A protein surface that mixes greasy side chains with charged and polar ones poses an awkward chemical problem. A binder has to cover the nonpolar parts while making up for the water it strips from the polar ones. Our example was a largely helical site on FlgB, a flagellar basal body rod protein from Clostridia.

The target sequence: MSWIDNNNILLSQKSLDYLWEKQRIISENIANNDTPGYKAKTISFEDQLRSNLEQFSNRPDASKNDIRKAILGSNMKIDVSNEESNRLDGNNVNLDVEEVELNRAQLQYQYQIFQINDQFSRIRAAIGK

The starting design, an 87-residue minibinder: SSEEAKKFLEDLLELLEKVNKKPFSKDSNFLFELIRLVIEFGEEKIPEADFKPQIIKIKNKAEKYGKDSPDIKELIKIIDKFLEKYQ

Modelled complex:
């Protein structure tokens, strides 16, 4: 189906996985705001994806398979933060930052769900013809 | 045949639309994988000999993941219905 970009479906799948895990990780950090010695977890995906895709940005010869490989090779990474904190309990969670990031992740998740539902509506319309 | 593959795709999209009305769950990953596979088959990017084996591979992964999930059970029914008709 040339009118449906299969790479967009793959990217949507990966983005939803990332945004789900991001919300879970942030929620875990918030839940441990009072846990002495707790070190916040961070998650990254978008910078790796952007980096992997930038090599094709001015290359008219980039194939759909090249872009597919870049998306497949872009994986979320969960890390434990070693940032120093002014907290006396050894916990490095910054609750205000975590709450802002949770709200942002929730909005991004909702936007991604909307975009996917729009894609499905177009696919169904094409099949139903 | 092409008609059977189109019907399979329609069934997968209908289930995915139902699943996406709920908070996201990992169940939808199997649906995305199948939808991509059927689209690639219709674009002739997957040899016909590989199509059925790859569908079975995804079915087996879904059964291991969540046999007790209602959405996975419905997915398995859709897959089995297609495999029964597809030659």
């Amino acid at each position: 189906m040339s009118w449906i970009d299969n790479n967009n479906i793959l990217l949507s799948q990966k983005s939803l996985d990332y945004l789900w895990e991001k919300q879970r990780i942030i929620s875990e950090n918030i839940a441990n705001n009072d846990t002495p010695g707790y070190k916040a977890k961070t998650i990254s995906f978008e910078d790796q994806l952007r980096s992997n895709l930038e090599q094709f940005s001015n290359r008219p010869d980039a194939s759909k398979n090249d872009i597919r490989k870049a998306i497949l090779g872009s994986n979320m990474k969960i890390d434990v933060s070693n940032e120093e904190s002014n907290r006396l309990d050894g916990n490095n969670v910054n609750l205000d930052v975590e709450e802002v990031e949770l709200n942002r992740a929730q909005l991004q998740y909702q936007y991604q769900i909307f975009q996917i539902n729009d894609q499905f509506s177009r696919i169904r319309a094409a099949i139903g013809k | 045949s092409s008609e059977e593959a189109k019907k399979f795709l329609e069934d997968l999209l209908e289930l995915l639309e139902k699943v996406n009305k709920k908070p996201f769950s990992k169940d939808s990953n199997f649906l995305f994988e199948l939808i991509r596979l059927v689209i690639e088959f219709g674009e002739e990017k997957i040899p016909e000999a590989d199509f059925k084996p790859q569908i079975i591979k995804i079915k087996n992964k879904a059964e291991k993941y969540g046999k007790d999930s209602p959405d996975i059970k419905e997915l398995i029914k859709i897959i089995d219905k297609f495999l029964e008709k597809y030659q």

All structures and binding outcomes here came from computational prediction, and none was measured. In each round a script edited the template, meaning the best design so far, and the variant was compared with it.

## Round 1: I35Q

We began with I35Q, in the binder's second helix, where the isoleucine had no consistent contact with the target. The variant ranked worse, and the starting design remained the template. No reliable binding pose emerged, so contacts could not explain the result. One possibility was that the isoleucine supported the binder's own fold in a way that polar glutamine could not.

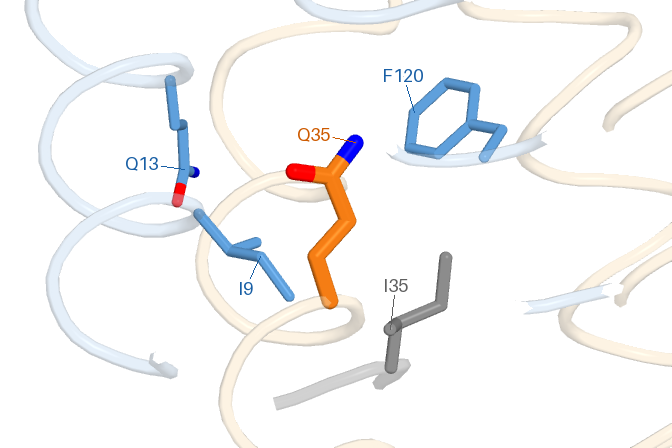
I35Q laid onto the earlier pose near target I9, Q13 and F120, with the old side chain gray, the new one orange and target residues blue. The close-ups each come from a single predicted structure, whose polar contacts are dashed; the description keeps to bonds found in a majority of the models.

## Round 2: N29L

In the same helix, N29L replaced an asparagine that hydrogen-bonded to target D17 and made a backbone hydrogen bond with target Q13. The modelled interface improved, and the edit was carried forward.

The pose shifted, with leucine settling against target L16 and W20. Binder F24 reached target I113, binder F32 traded target Q13 for N117, and binder E33 picked up Q13. Covering nonpolar surface was apparently worth more here than the asparagine's hydrogen bonds.

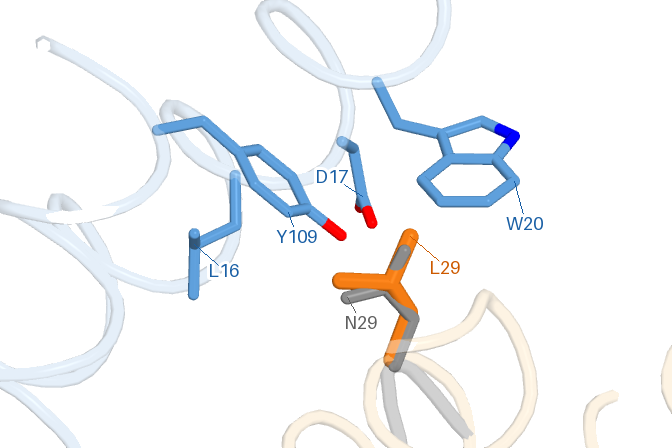
N29L, with the old binder laid onto the new pose, beside target L16, D17, W20 and Y109.

## Round 3: K26R

Near the start of the second helix, K26R altered a lysine that now lay against target W20. This variant outperformed the template in silico and replaced it. Arginine kept the tryptophan contact and added a salt bridge to target E21, while binder K45 met target R68. The flat, charged tip of arginine may have suited a spot with an aromatic ring beside an acid.

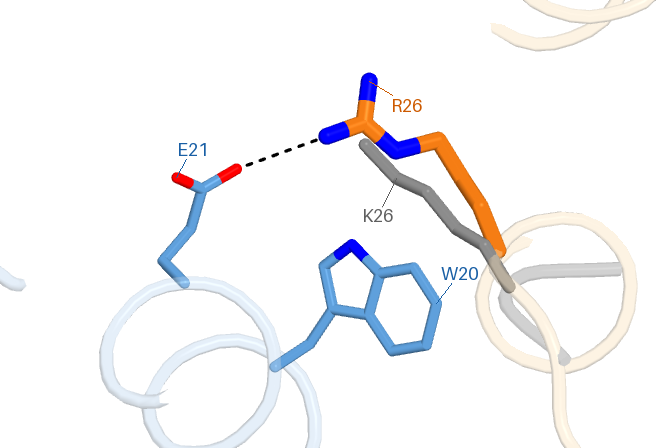
K26R with target W20 and E21.

## Round 4: L13K/F24D/E33D

L13K/F24D/E33D changed three parts of the binder at once. L13, in the first helix, contacted target F120 and R124, with a backbone hydrogen bond to the latter. F24, in the loop, covered target W20, Y109 and I113, and E33 rested on target Q13, close to the like charge of D17.

The variant ranked far worse and was discarded. It had no trustworthy pose. Putting charges at two hydrophobic contacts was a plausible cause, although no single edit could be blamed.

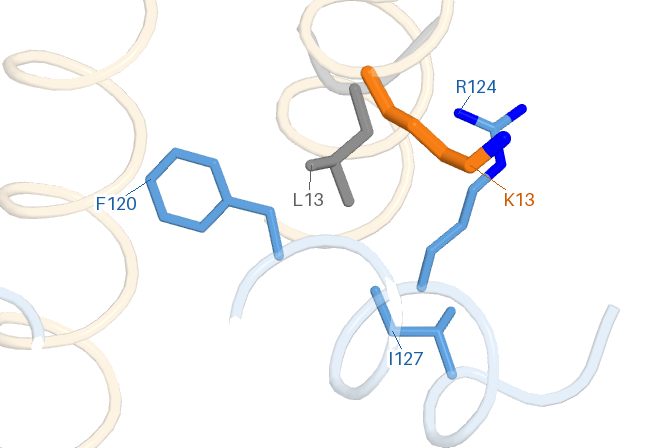
L13K laid onto the earlier pose, near target F120, R124 and I127.

## Round 5: F24Y/F32Y/E43D

Next came F24Y/F32Y/E43D. Binder F24 still covered target W20, Y109 and I113. In the second helix, F32 sat among target L16, I116, N117 and F120, while E43 only grazed target N6. The combination ranked better, and all three edits entered the template.

Y24 held Y109 and I113 but let go of W20. Y32 kept the old ring's neighbours, added I113 and hydrogen-bonded to N117. D43 lay against N6 and hydrogen-bonded to it and to the backbone of target M1. Binder L13 lost its backbone hydrogen bond, and binder K45 left target R68. Adding hydrogen bonds while keeping both rings probably helped, but the credit belonged to the set.

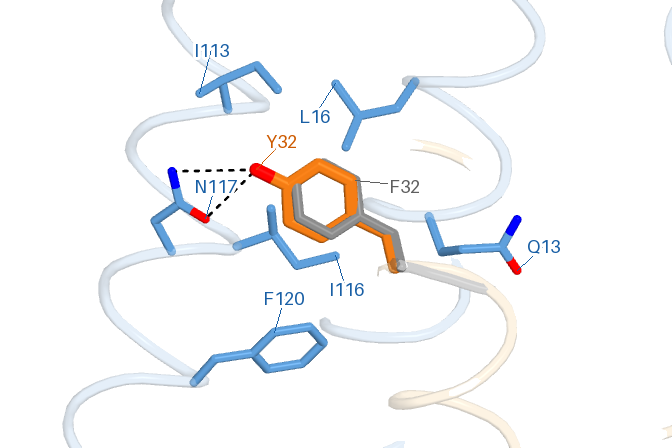
F32Y among target Q13, L16, I113, I116, N117 and F120.

## Round 6: L13F

Back in the first helix, L13F enlarged the leucine that leaned on target F120 and R124. The modelled interface improved, so phenylalanine was kept. It touched the same residues, and its ring may have covered them more fully. Elsewhere, binder E10 formed a salt bridge with R124, binder Y24 regained target W20, and binder E40 came against target N6.

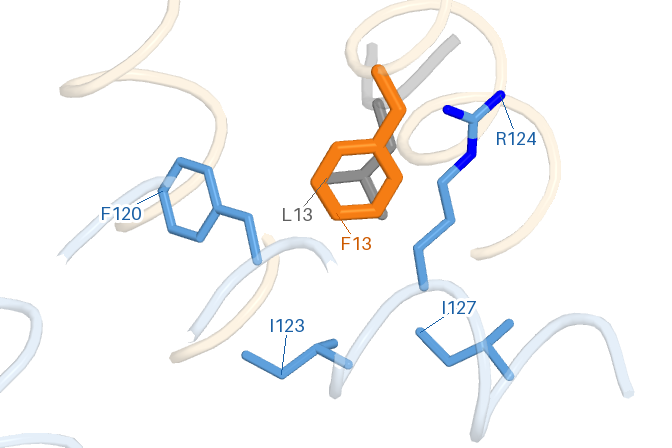
L13F with target F120, I123, R124 and I127.

## Round 7: E14Y

One position along, E14Y replaced a glutamate that just brushed target R124. The ranking hardly moved, and the template stayed. Tyrosine found no lasting partner on the target, and the salt bridge from binder E10 to R124 disappeared. Position 14 seemed to lie too far toward the rim for a ring to be useful.

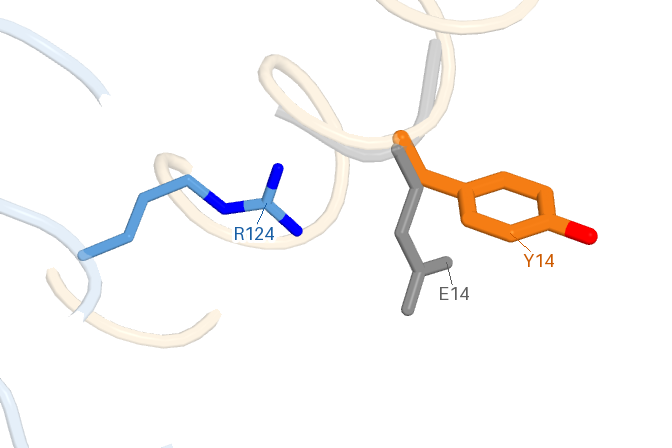
E14Y near target R124.

## Round 8: E33R

E33R reversed the charge of a second-helix glutamate that touched target Q13 and sat near the acidic target D17. In silico the variant performed about as well as the template, and it was not adopted.

Arginine kept Q13 and formed a salt bridge with D17, but the contacts from binder Y24 to target W20 and binder E40 to target N6 were lost. Those losses may have offset the gain, or the ion pair may have been worth little in competition with water.

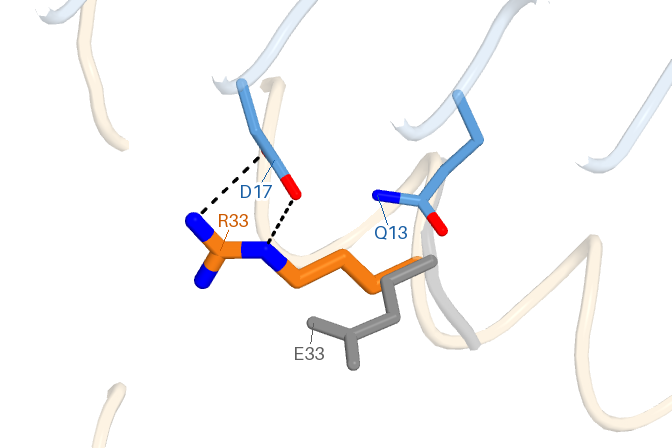
E33R with target Q13 and D17.

## Round 9: L29N

L29N restored the original asparagine where the binder's leucine now nestled against target L16, W20 and Y109. The modelled interface deteriorated sharply, and leucine stayed. Asparagine only skimmed those residues and target D17, without recovering its early hydrogen bonds, and binder R36 lost its packing against target Q13. The pose had apparently come to depend on nonpolar bulk at this position.

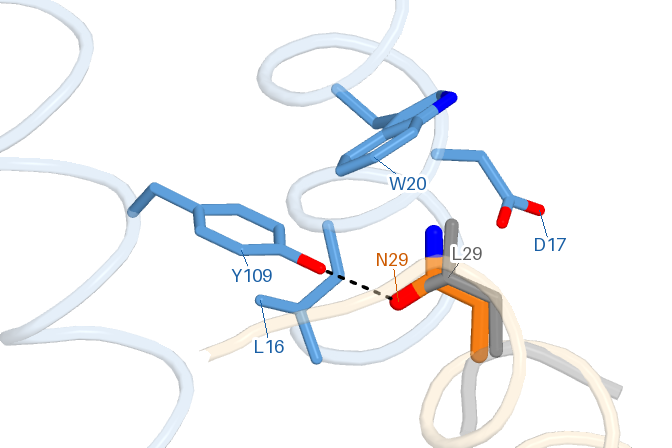
L29N with target L16, D17, W20 and Y109.

## Round 10: E17D

In the binder's first helix, E17D shortened an acid that formed a salt bridge with target R124. The variant ranked about level with the template and was set aside. Aspartate made the same bridge, although binder E10 lost its own and binder E40 slipped off target N6. The long, flexible arginine could presumably reach either acid.

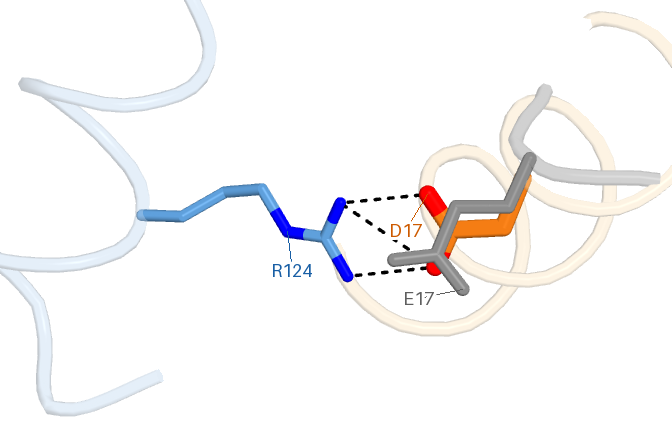
E17D with target R124.

## Round 11: I39L

I39L moved the branch point of a second-helix side chain that lay against target F120 and I123. The modelled interface was essentially unchanged, so isoleucine remained. Leucine touched the same pair, while packing was lost between binder Y24 and target W20 and between binder R36 and target Q13. This spot seemed to accept either hydrophobic shape.

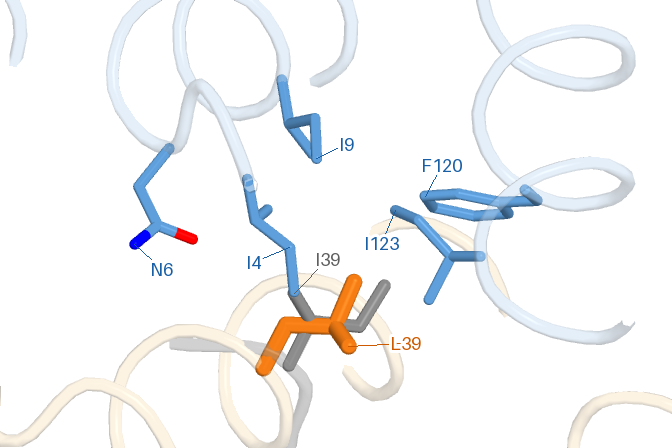
I39L near target I4, N6, I9, F120 and I123.

## Round 12: F13K/Y32R/D43E

F13K/Y32R/D43E involved both interface helices. Binder F13 lay on target F120 and R124. Y32 spanned target L16, I113, I116, N117 and F120, hydrogen-bonding to N117, and D43 touched target S2 and hydrogen-bonded to N6.

The variant underperformed badly in silico and was dropped. With no dependable pose, the reason could only be inferred. Two rings around target F120 had become positive charges, with the lysine also facing R124, but the effects of the three edits could not be separated.

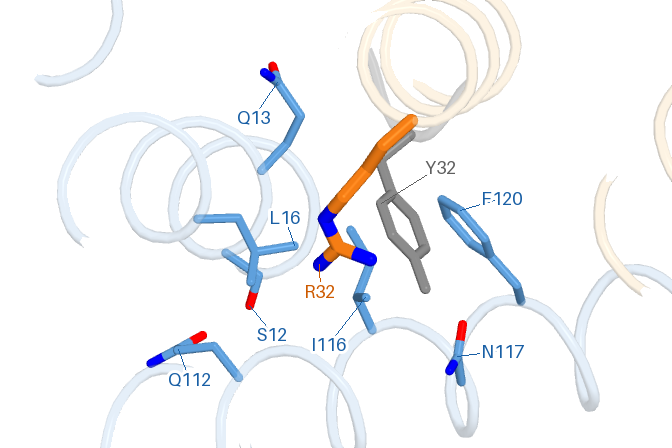
Y32R laid onto the earlier pose, among target S12, Q13, L16, Q112, I116, N117 and F120.

## Round 13: K6A/S25V/L29V

In K6A/S25V/L29V, the outgoing residues were a first-helix lysine on target I127, a loop serine that grazed target W20, and the leucine against target L16, W20 and Y109. The ranking stayed about the same, and none of the edits was retained.

Alanine had no stable contact, and V25 brushed Y109. V29 kept the leucine's partners, adding target D17 and a backbone hydrogen bond to Y109. Binder D27 and S28 hydrogen-bonded to W20 and Y109 respectively, and binder Y24 reached target Q110. In exchange, binder Y24 and R26 left W20, and binder L16 left target F120. A smaller hydrophobic residue thus seemed workable at 29, at least in this company.

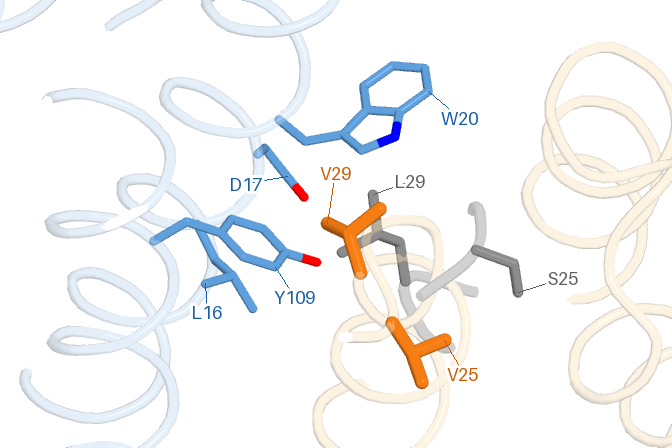
L29V and S25V with target L16, D17, W20 and Y109.

## Round 14: L9M/Y32F/E40Q

Then came L9M/Y32F/E40Q. Binder L9, in the first helix, made slight contact with target I127. Y32 filled its hydrophobic patch and hydrogen-bonded to target N117, while E40, in the second helix, touched target N6 and formed a salt bridge with R68.

The variant ranked far below the template, which was kept. No credible pose was predicted. The edits removed both a hydrogen-bonding hydroxyl and a paired charge, but phenylalanine had served at 32 in earlier templates, so we could not simply blame the missing hydroxyl.

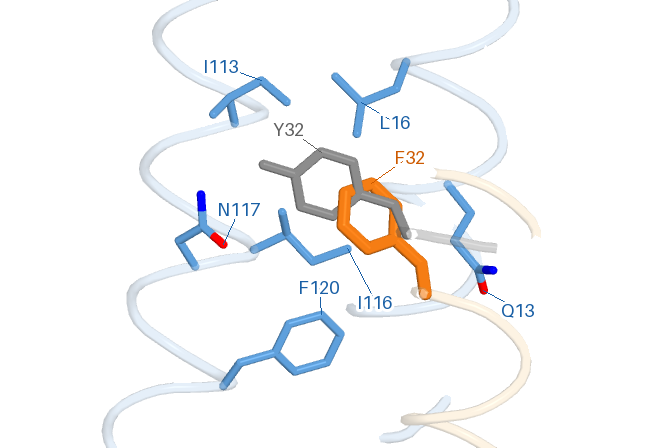
Y32F with target Q13, L16, I113, I116, N117 and F120.

## Round 15: S28A

Early in the second helix, S28A trimmed a serine that lightly touched target Y109. The modelled interface neither improved nor deteriorated appreciably, and the template stood. Alanine made no regular contact with the target, which suggested that the serine's hydroxyl had contributed little.

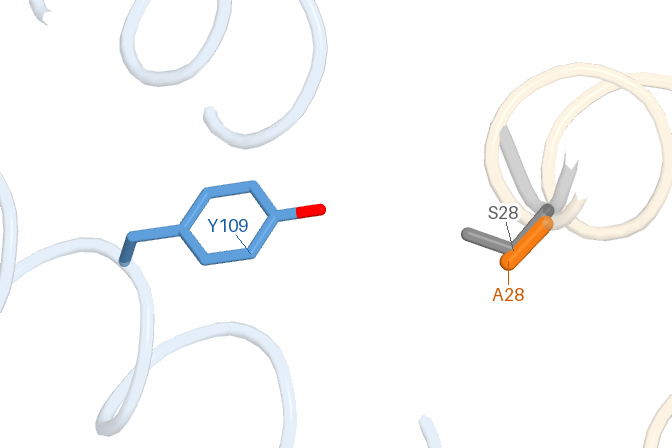
S28A near target Y109.

## Round 16: L29S

L29S put a small polar residue in place of the binder leucine that met target L16, W20 and Y109. It ranked much worse and was rejected. Serine made only glancing contact with target D17 and Y109, and binder K6 came off target I127. Like asparagine, it probably left the hydrophobic patch poorly covered.

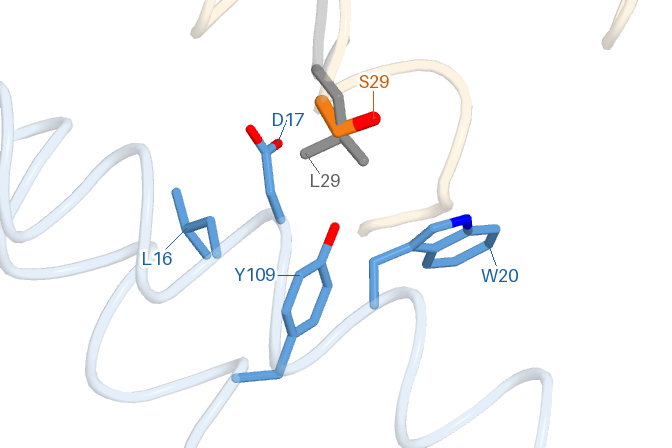
L29S with target L16, D17, W20 and Y109.

## Round 17: E40L

E40L exchanged the binder glutamate that touched target N6 and paired with target R68 for a hydrophobic residue. In silico it underperformed by a wide margin, so glutamate stayed.

Leucine still touched N6 but could not form the salt bridge. Distant contacts also went, with binder K6, Y24 and L29 losing target I127, W20 and Y109 respectively. The ion pair may have anchored the whole pose, which would also fit the result in round 14, where E40Q removed the same charge.

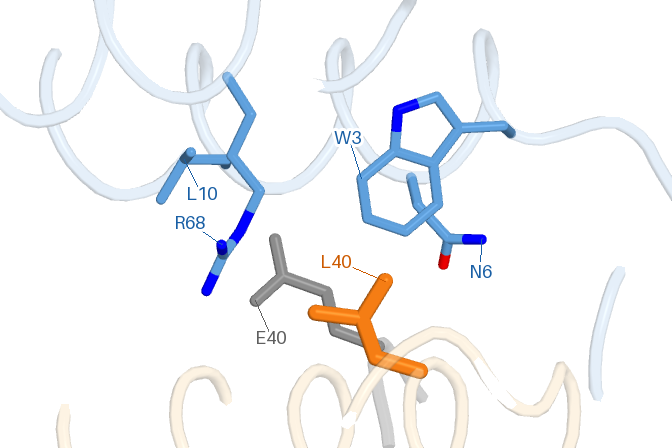
E40L near target W3, N6, L10 and R68.

## Round 18: L29D

L29D introduced an acid where the binder's leucine covered target L16, W20 and Y109. The modelled interface deteriorated greatly, and the edit was not kept.

Aspartate gave up that packing and sat near the like charge of target D17. Binder Y24 gained a hydrogen bond to Y109 but lost W20, while binder Y32 lost target I113 and binder E33 lost target Q13. Repulsion probably compounded the loss of hydrophobic cover seen with asparagine and serine.

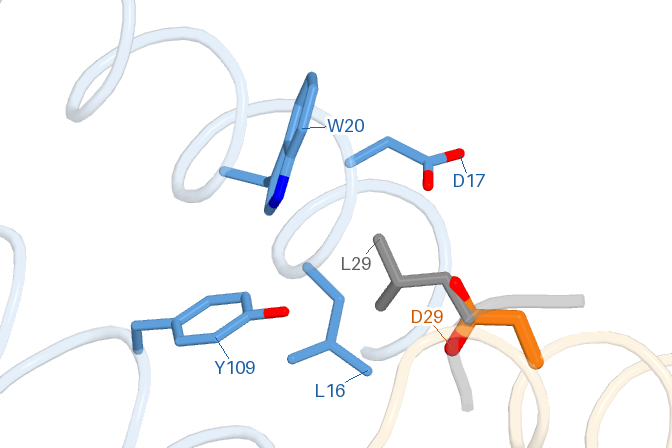
L29D with target L16, D17, W20 and Y109.

## What the predictions favor

The best design overall was the template from round 6, carrying L13F/F24Y/K26R/N29L/F32Y/E43D. It ranked far better than the start, and its interface was predicted with confidence.

Its sequence: SSEEAKKFLEDLFELLEKVNKKPYSRDSLFLYELIRLVIEFGDEKIPEADFKPQIIKIKNKAEKYGKDSPDIKELIKIIDKFLEKYQ

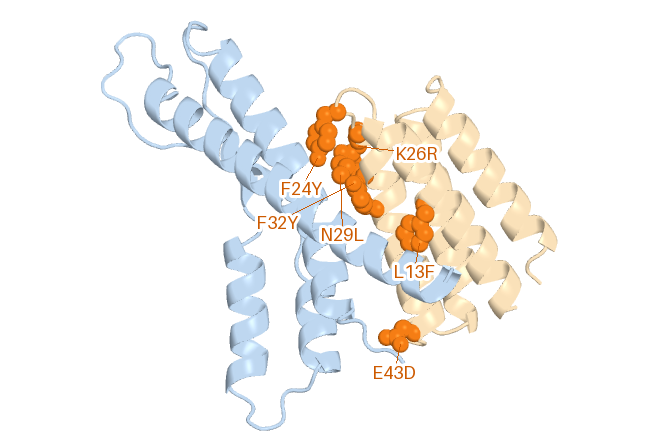
The whole final complex, with the target pale blue, the binder pale orange and the side chains that differ from the start as orange spheres.

The predictions favored hydrophobic cover for two neighbouring target patches. At target L16, W20 and Y109, the clearest need was a nonpolar residue at binder position 29, leucine or possibly valine, flanked by an aromatic ring at 24 and arginine at 26. Around target F120, they favored phenylalanine at binder position 13, isoleucine at 35 and either isoleucine or leucine at 39. Binder Y32 linked the patches and hydrogen-bonded to target N117, though its benefit was seen only in combination.

At the polar edges, the strongest case was for glutamate at binder position 40, facing target R68. Either acid served at 17, facing target R124. Binder R36 and D43 hydrogen-bonded to target Q13 and N6 respectively, but neither was tested alone. The edits tried at 14 and 28, and the charge reversal at 33, made little difference.

For predicted binding, the changes to avoid were a small polar or acidic residue at 29, glutamine at 35 and loss of the charge at 40. Charges at 13, 24 and 32 also looked risky, although that evidence came only from combined edits.